# Side-chain substitutions in a minibinder against a Comamonas SMI1/KNR4 protein

The target was an SMI1/KNR4 family protein from Comamonas, or possibly one domain of it. Its site consisted mostly of loops, mixing acidic side chains with hydrophobic ones.

Target sequence: MRNAIRSFQIPAPLQTLYDAAAAIGPQFGLSPEAVFGDCGLRLEIPPIPSYIDWCTPRNVMTFATTGCDSVHYSYLVDERLPDSVSPIVMTLPCVNELSWVIAENFQEFFDYGYYVGWRELEQLYYEDEKGEACFHEASQSLNNLGMQQLPLLHKALNMQAVLPTLQRFGNLQKKYQALLNIPPMPPEHA

Starting binder, 63 residues: MEKAIVRRAIGETEDNLASLPARKAAELAKAGEEDRERVIKMFAKKRKSHEINKKNLEAELAQ

Predicted structure:
């Protein structure tokens, strides 16, 4: 495609997720890539430099998809960022504003999935305040869907309950949007 | 190996396209009259995006 990031180090939190997938997968008869799929994390192991050529930012590494509408999660690779900062980007190929910074690091991103996983994070983008309210309402107890994998992930990733908000997403966009190398929108999408 | 990744992505895109009619019908059943046009336009955009993505993936596979 272009310069591949061949000799990158997998960030330690991401390696922990991959190790958890390999350790937990056999209990469910699932591969590491698939074990957390019902939670909205179909894993790319190892991460890949692009998932959808026409829309994925050029300076991210994609580590998961939700399994619906090609929505995918990536981390920004930028040497100017401190080691503790690894902005997480949600890319939504079916909408006009394709890429959103939703977390400042892997732990914040993991924490968003504490109650209901990661499949429904995109609803905050689509439904504004209504989507945020629905996600928060569902986030009062562990979701019975994916319940067996989620408690195991809680332990493996040392998760704490952190609710995503439109305010947080907006602040992160302001802080990190300029760092994203977003490809130009092809004319047929405009 | 790379071609295997592209084939998987094509399959996922085809699955998304195949799911759209049922998902659209479900959303329209929930929608009030004021939301109906928005839902129709949203799913038309989803279909268009998946069709373009599939075309691009197929072109990459042919290389």
């Amino acid at each position: 495609m272009r310069n591949a990031i061949r000799s990158f180090q997998i960030p330690a939190p991401l390696q922990t997720l991959y190790d958890a997938a390999a350790a937990i997968g056999p209990q469910f008869g699932l591969s590491p890539e698939a074990v957390f799929g019902d939670c909205g994390l179909r894993l790319e192991i190892p991460p890949i430099p692009s998932y959808i050529d026409w829309c994925t930012p050029r300076n991210v590494m994609t580590f998961a998809t939700t399994g619906c509408d090609s929505v995918h999660y990536s981390y920004l690779v930028d040497e100017r960022l401190p080691d503790s900062v690894s902005p997480i980007v949600m890319t939504l190929p079916c909408v006009n504003e394709l890429s959103w910074v939703i977390a400042e690091n892997f732990q914040e991103f993991f924490d968003y999935g504490y109650y209901v996983g990661w499949r429904e994070l995109e609803q905050l983008y689509y439904e504004d305040e209504k989507g945020e309210a629905c996600f928060h309402e569902a986030s009062q107890s562990l979701n019975n869907l994916g319940m067996q994998q989620l408690p195991l992930l809680h332990k493996a990733l040392n998760m704490q309950a952190v609710l995503p908000t439109l305010q947080r997403f907006g602040n992160l966009q302001k802080k990190y949007q300029a760092l994203l190398n977003i490809p130009p929108m092809p004319p047929e999408h405009a | 190996m790379e071609k295997a990744i592209v084939r998987r992505a094509i399959g996922e895109t085809e699955d998304n396209l195949a799911s759209l009619p049922a998902r659209k019908a479900a959303e329209l059943a929930k929608a009030g009259e004021e939301d109906r046009e928005r839902v129709i336009k949203m799913f038309a955009k989803k279909r268009k995006s998946h069709e373009i993505n599939k075309k691009n993936l197929e072109a990459e596979l042919a290389q």

The binder faced the site with two helices. On helix 1, R8 and R23 formed salt bridges with target E44 and D69, respectively. On helix 2, K46 and H50 engaged target D69 and C94. All structures here were computed rather than measured, and every effect on binding reflects how a structure prediction model judged the interface.

## 1. I52L

Replacing binder I52 with leucine, on helix 2, was predicted to strengthen binding. Isoleucine had rested against target E188 and H189, whereas leucine kept only H189. Binder N53 and N56 gained hydrogen bonds to target D53 and H189, while binder K45 and K48 lost theirs. Moving the side-chain branch away from the backbone may have let the helix settle differently. This mutant became the working design.

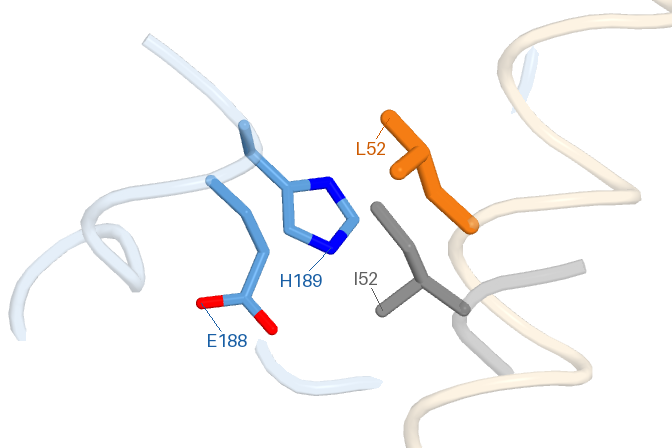
I52L beside target E188 and H189, with the old side chain gray, the new one orange and target residues blue. Here and below, any dashes link polar atoms that lie close in one sampled model; the discussion ignores those that don't recur across predictions.

## 2. R38Y

R38Y, on helix 2, left the modelled interaction about the same. Arginine had only grazed target D128, and tyrosine found no lasting partner, so little appeared to be at stake here. The working design kept R38.

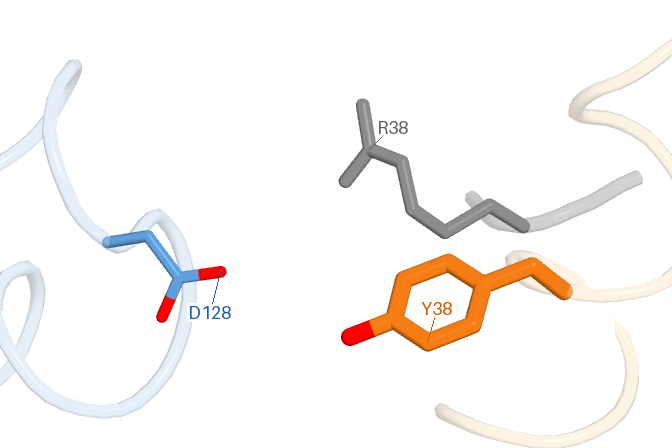
R38Y near target D128.

## 3. N56F

The calculation favored N56F, on helix 2. Asparagine's hydrogen bond to target H189 gave way to a phenyl ring lying against target D53 and W54. Tryptophan offers a broad, largely nonpolar face, and covering it plausibly outweighed the lost bond. The substitution was carried forward.

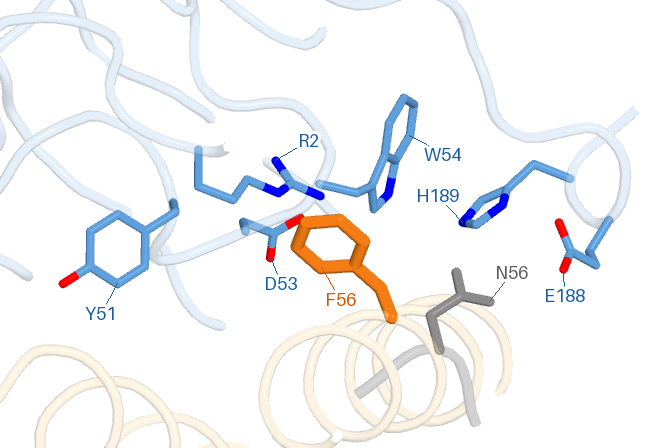
N56F with target residues including D53, W54 and H189.

## 4. N16D

N16D, on helix 1, made little difference to the prediction. Aspartate preserved asparagine's hydrogen bond to the backbone of target D69. It also put a negative charge near that acidic residue, but with no evident penalty. The binder retained N16.

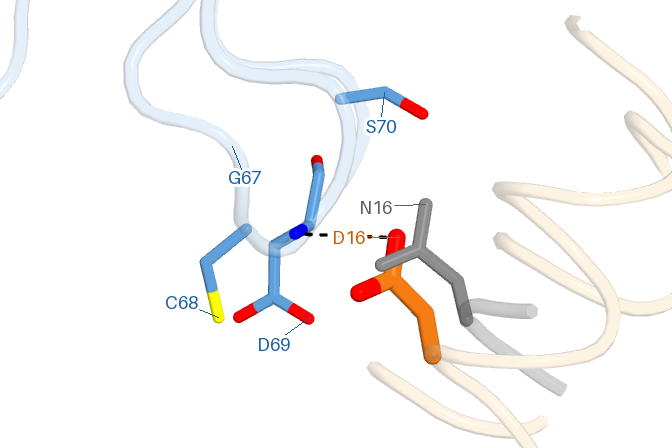
N16D beside target G67, C68, D69 and S70.

## 5. R8P

R8P, on helix 1, was predicted to weaken binding. The salt bridge to target E44 disappeared, and proline made no stable contact in its place. Proline also lacks the backbone NH that helices use for hydrogen bonding, so either the lost charge pair or helix strain could have been responsible. R8 stayed.

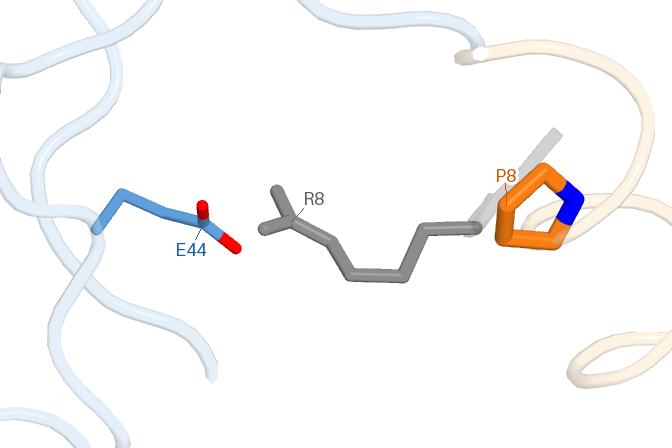
R8P opposite target E44.

## 6. R8I, L57F and E60N

The mutant combining R8I, L57F and E60N came out far behind in the prediction and was set aside. Isoleucine could not replace the salt bridge to target E44. On helix 2, F57 leaned against target I52 and D53, while binder F56 lost touch with D53. Binder position 60 had no persistent contact before or after. The missing bridge probably contributed, but the effects could not be separated.

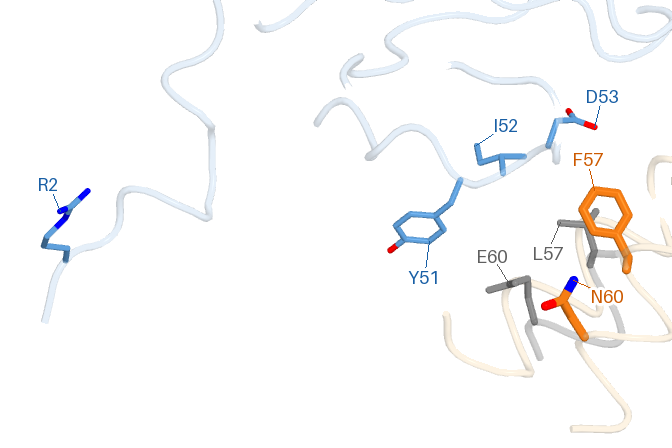
L57F and E60N with target R2, Y51, I52 and D53.

## 7. R8L, K55R and L57Y

Together, R8L, K55R and L57Y were disfavored by the calculation. The bridge to target E44 was lost again, and binder position 55 remained without a regular partner. Y57 hydrogen-bonded to target D53 and the W54 backbone, but the binder shifted, gaining a salt bridge to target K130 while giving up contacts with target I48, P93 and C94. The new polar bonds apparently did not repay those losses, and the working design was unchanged.

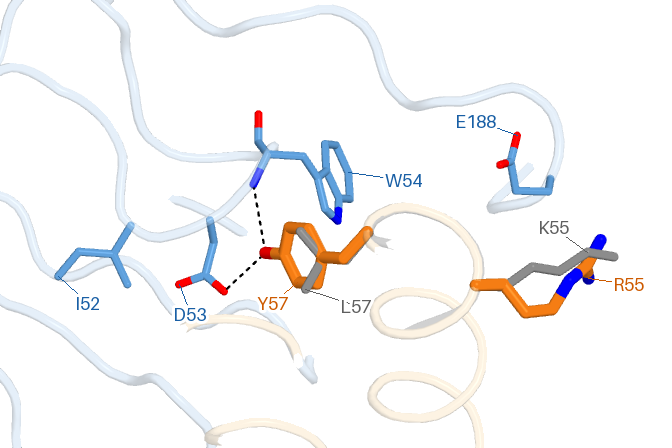
L57Y and K55R near target I52, D53, W54 and E188, with the old binder laid onto the new pose.

## 8. L57F

With L57F alone, the modelled interaction got weaker. Phenylalanine made fuller contact with target I52 than leucine had, but neighboring binder F56 lost its packing against target D53 and W54. The added ring may have disturbed its neighbor's fit, although contacts gained elsewhere made that reading uncertain. L57 was retained.

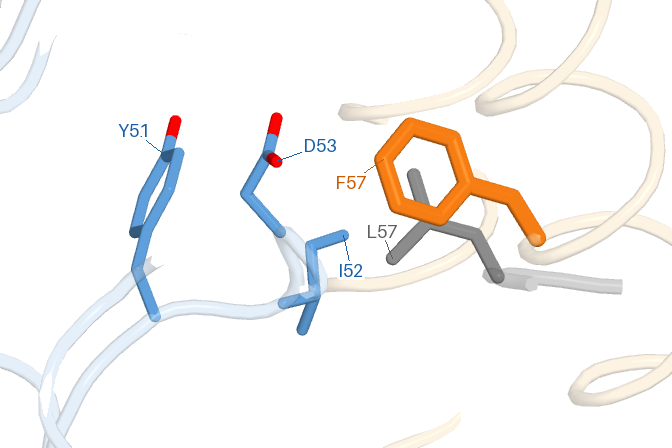
L57F beside target Y51, I52 and D53.

## 9. S49Y

S49Y, on helix 2, came out ahead in the prediction. Serine had touched target C94 and hydrogen-bonded to the P93 backbone. Tyrosine spread across target D53, P93, C94 and H189 and hydrogen-bonded to D53. A large ring with a polar tip seemed to suit this mixed surface, even though binder N53 lost its hydrogen bond and F56 its packing. Y49 joined the working design.

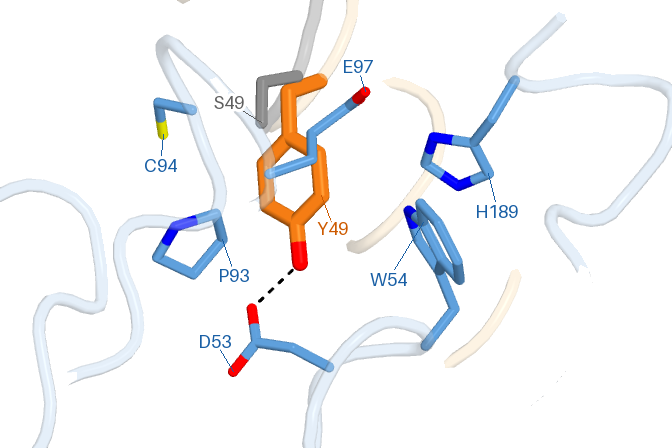
S49Y among target D53, W54, P93, C94, E97 and H189.

## 10. I5T, N16Y and Y49S

Combining I5T, N16Y and Y49S was predicted to weaken binding greatly. The substitutions replaced a hydrophobic partner of target I48, a hydrogen-bond partner of target D69 and the newly added ring. The mutant could not be placed reliably, so its contacts could not be interpreted, and it was dropped.

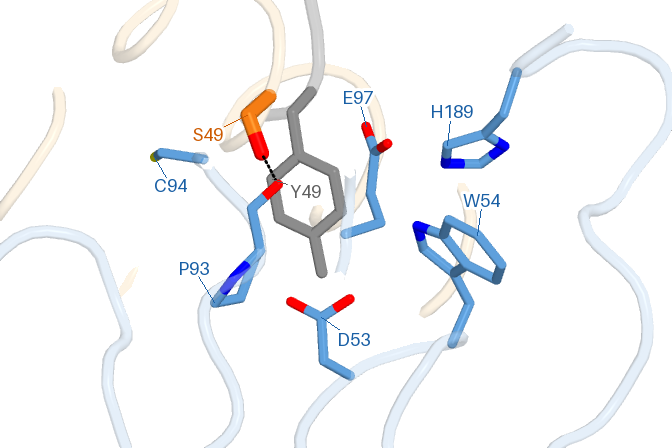
Y49S with target D53, W54, P93, C94, E97 and H189.

## 11. Y49Q, N53Y and L57P

The calculation strongly disfavored the combination of Y49Q, N53Y and L57P. Glutamine reached target C94 and H189 but lacked tyrosine's bond to target D53. Binder Y53 gained contacts with target W54, P93 and H189, while proline gave up target I52 and may have distorted helix 2. The new ring apparently could not rescue this combination, and none of it was kept.

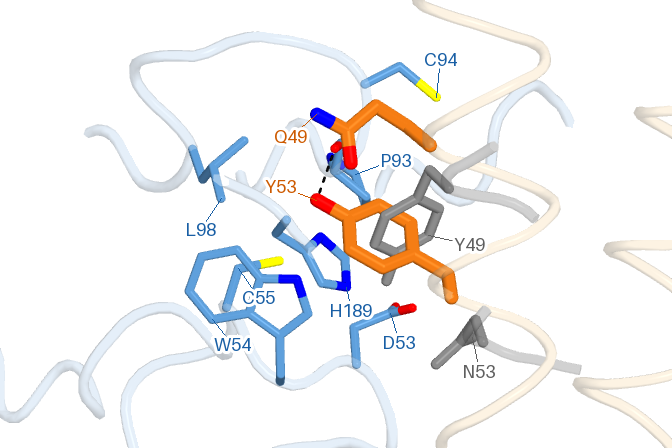
Y49Q and N53Y with target residues including D53, W54, P93, C94 and H189.

## 12. M1I, N53H and F56Y

The modelled interaction got stronger with M1I, N53H and F56Y. At the binder's N-terminus, I1 touched target I48 and I52, where methionine had touched Y51 and I52. Binder N53 had only brushed the surface, but histidine hydrogen-bonded to target D53 and the I52 backbone and nestled against D53 and W54. Binder Y56 and Y49 also met target W54. Histidine's compact, polar ring offered an attractive explanation, though no substitution was isolated. All three were carried forward.

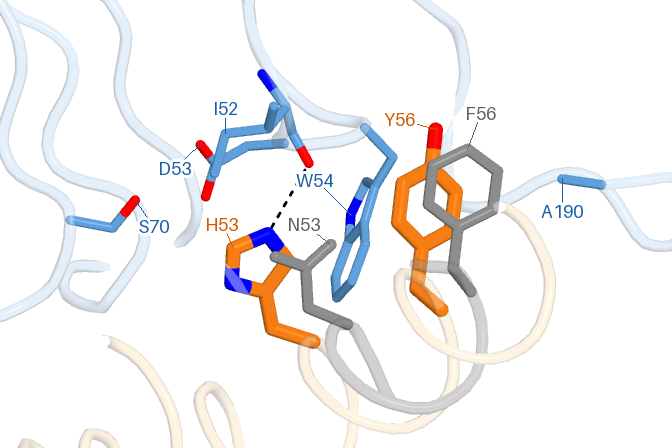
N53H and F56Y with target I52, D53, W54, S70 and A190.

## 13. H53Y

H53Y fell far behind the working design in the prediction. Tyrosine lay against target I52 but lost histidine's hydrogen bonds and its packing with target D53 and W54. Aromatic character alone thus seemed insufficient, perhaps because tyrosine is longer and holds its polar group farther out. The binder kept H53.

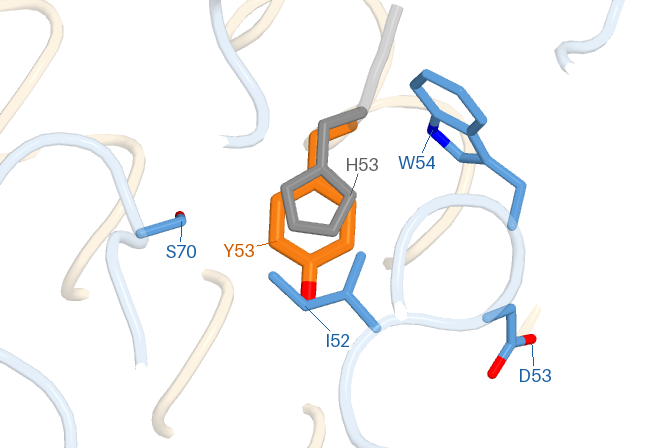
H53Y beside target I52, D53, W54 and S70.

## 14. N16M, Y49S and H53N

A mutant carrying N16M, Y49S and H53N was predicted to bind much more weakly and was not adopted. Methionine traded a hydrogen bond for packing against target C68 and D69. Asparagine preserved much of histidine's role at target D53 and W54, whereas serine reached only target P93 and C94. Losing the tyrosine was a plausible cause, though the other substitutions could have contributed.

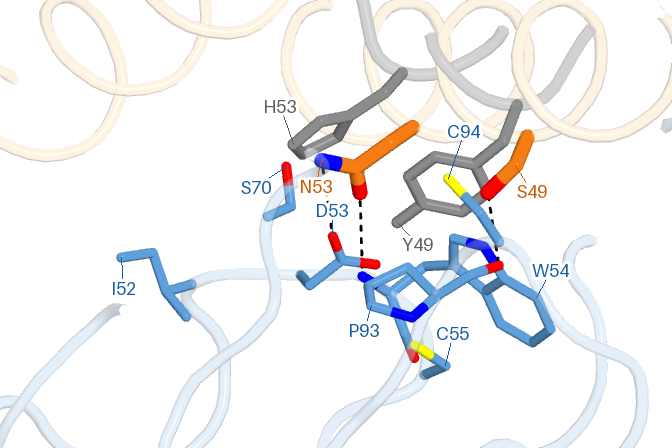
H53N and Y49S with target residues including I52, D53, W54, P93 and C94.

## 15. L20V, K46R and H50R

L20V, K46R and H50R together were heavily disfavored by the calculation. Binder L20 had only skimmed target D69, but K46 had formed a salt bridge and H50 a hydrogen bond with it, both while resting against target C94. Bulky arginines may not have fitted there, though the mutant's placement was too uncertain to tell. The working design stood.

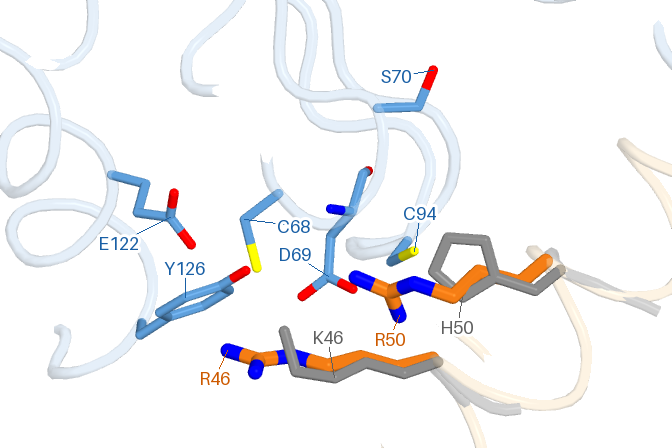
K46R and H50R near target D69, C94 and Y126, with the mutant laid onto the earlier design's pose.

## 16. Y49L, H53F and Y56L

With Y49L, H53F and Y56L, the modelled interaction became far weaker. All three original side chains had touched target W54, and Y49 and H53 had hydrogen-bonded to target D53. Their purely hydrocarbon replacements could form no such bonds, suggesting that hydrophobicity alone was inadequate. No dependable binding arrangement emerged to check this, and the mutant was discarded.

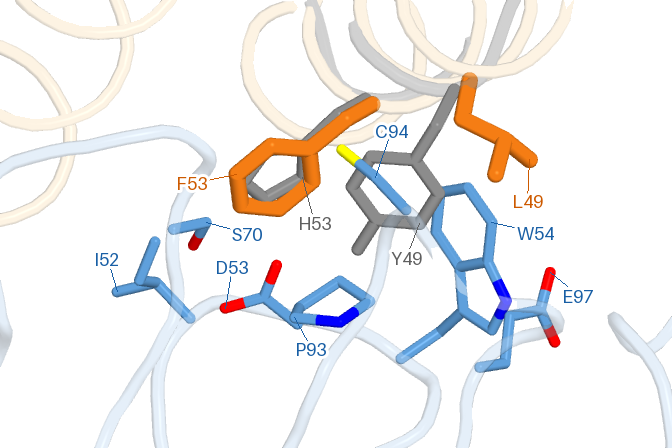
H53F and Y49L near target D53, W54, P93 and C94, with the mutant laid onto the earlier design's pose.

## 17. Y49S

Y49S by itself was predicted to weaken binding sharply. Serine hydrogen-bonded to the target P93 backbone and touched C94, but no longer reached target D53, W54 or E97. Binder H53 also lost its hold on target I52 and W54, suggesting that tyrosine had supported its neighbor one helical turn away. This isolated a substitution shared by mutants 10 and 14, and Y49 stayed.

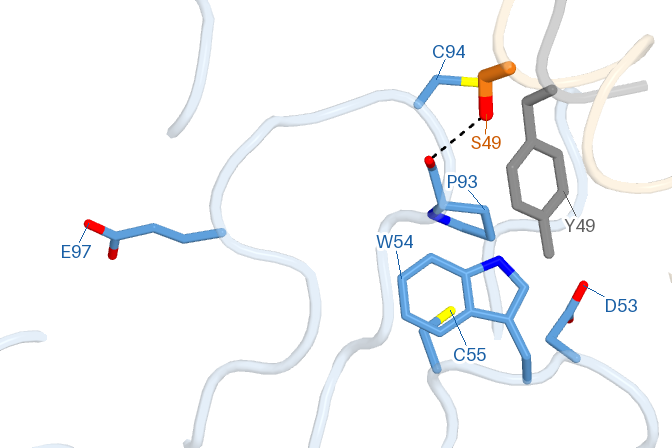
Y49S among target D53, W54, C55, P93, C94 and E97.

## 18. L52D

L52D came out roughly level in the prediction. Leucine had touched target W54, while aspartate lay against target E188 and H189. Binder Y49 and H53 lost contact with W54, but gains elsewhere, including a salt bridge from binder D35 to target K130, may have compensated. L52 was kept.

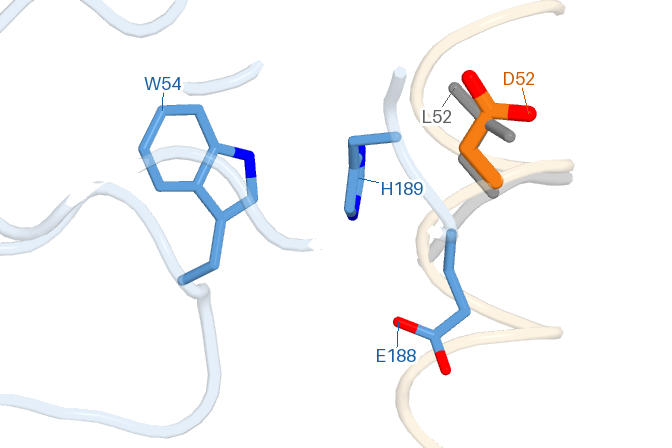
L52D with target W54, E188 and H189.

## The final design

The best design overall was mutant 12, predicted to bind far more strongly than the start. It differed from the starting binder by M1I, S49Y, I52L, N53H and N56Y.

Final sequence: IEKAIVRRAIGETEDNLASLPARKAAELAKAGEEDRERVIKMFAKKRKYHELHKKYLEAELAQ

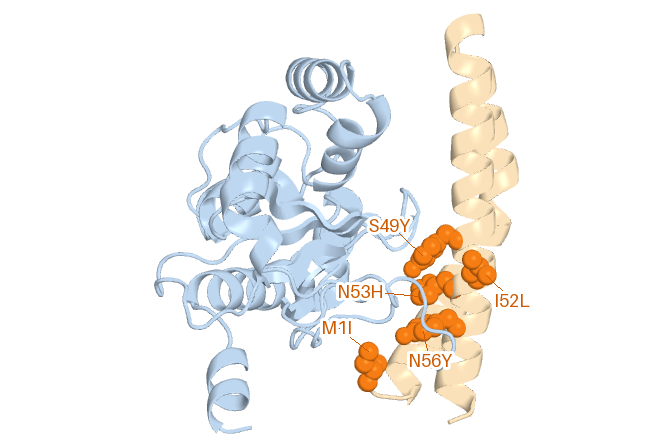
The whole final complex, with the target pale blue, the binder pale orange and side chains that differ from the start as orange spheres.

## What this target wants from a binder

The predictions favored polar rings on helix 2, gathered around target D53 and W54. The clearest evidence was for tyrosine at binder position 49, which also covered target P93 and C94, and histidine at binder position 53. Both combined packing with hydrogen bonding. An aromatic residue was favored at binder position 56, while position 52 preferred leucine to isoleucine but later tolerated aspartate.

Around this center, the favored design paired binder R8 with target E44 and surrounded target D69 with binder N16, R23, K46 and H50. Binder I1, I5 and A9 supplied nonpolar cover for target I48 and I52. Most of these positions were not tested individually.

The predictions argued against shrinking binder Y49 to serine, enlarging H53 to tyrosine, placing phenylalanine at position 57 or replacing R8 with proline. Combinations that put arginines at binder positions 46 and 50, or stripped the polar groups from positions 49, 53 and 56, were also strongly disfavored.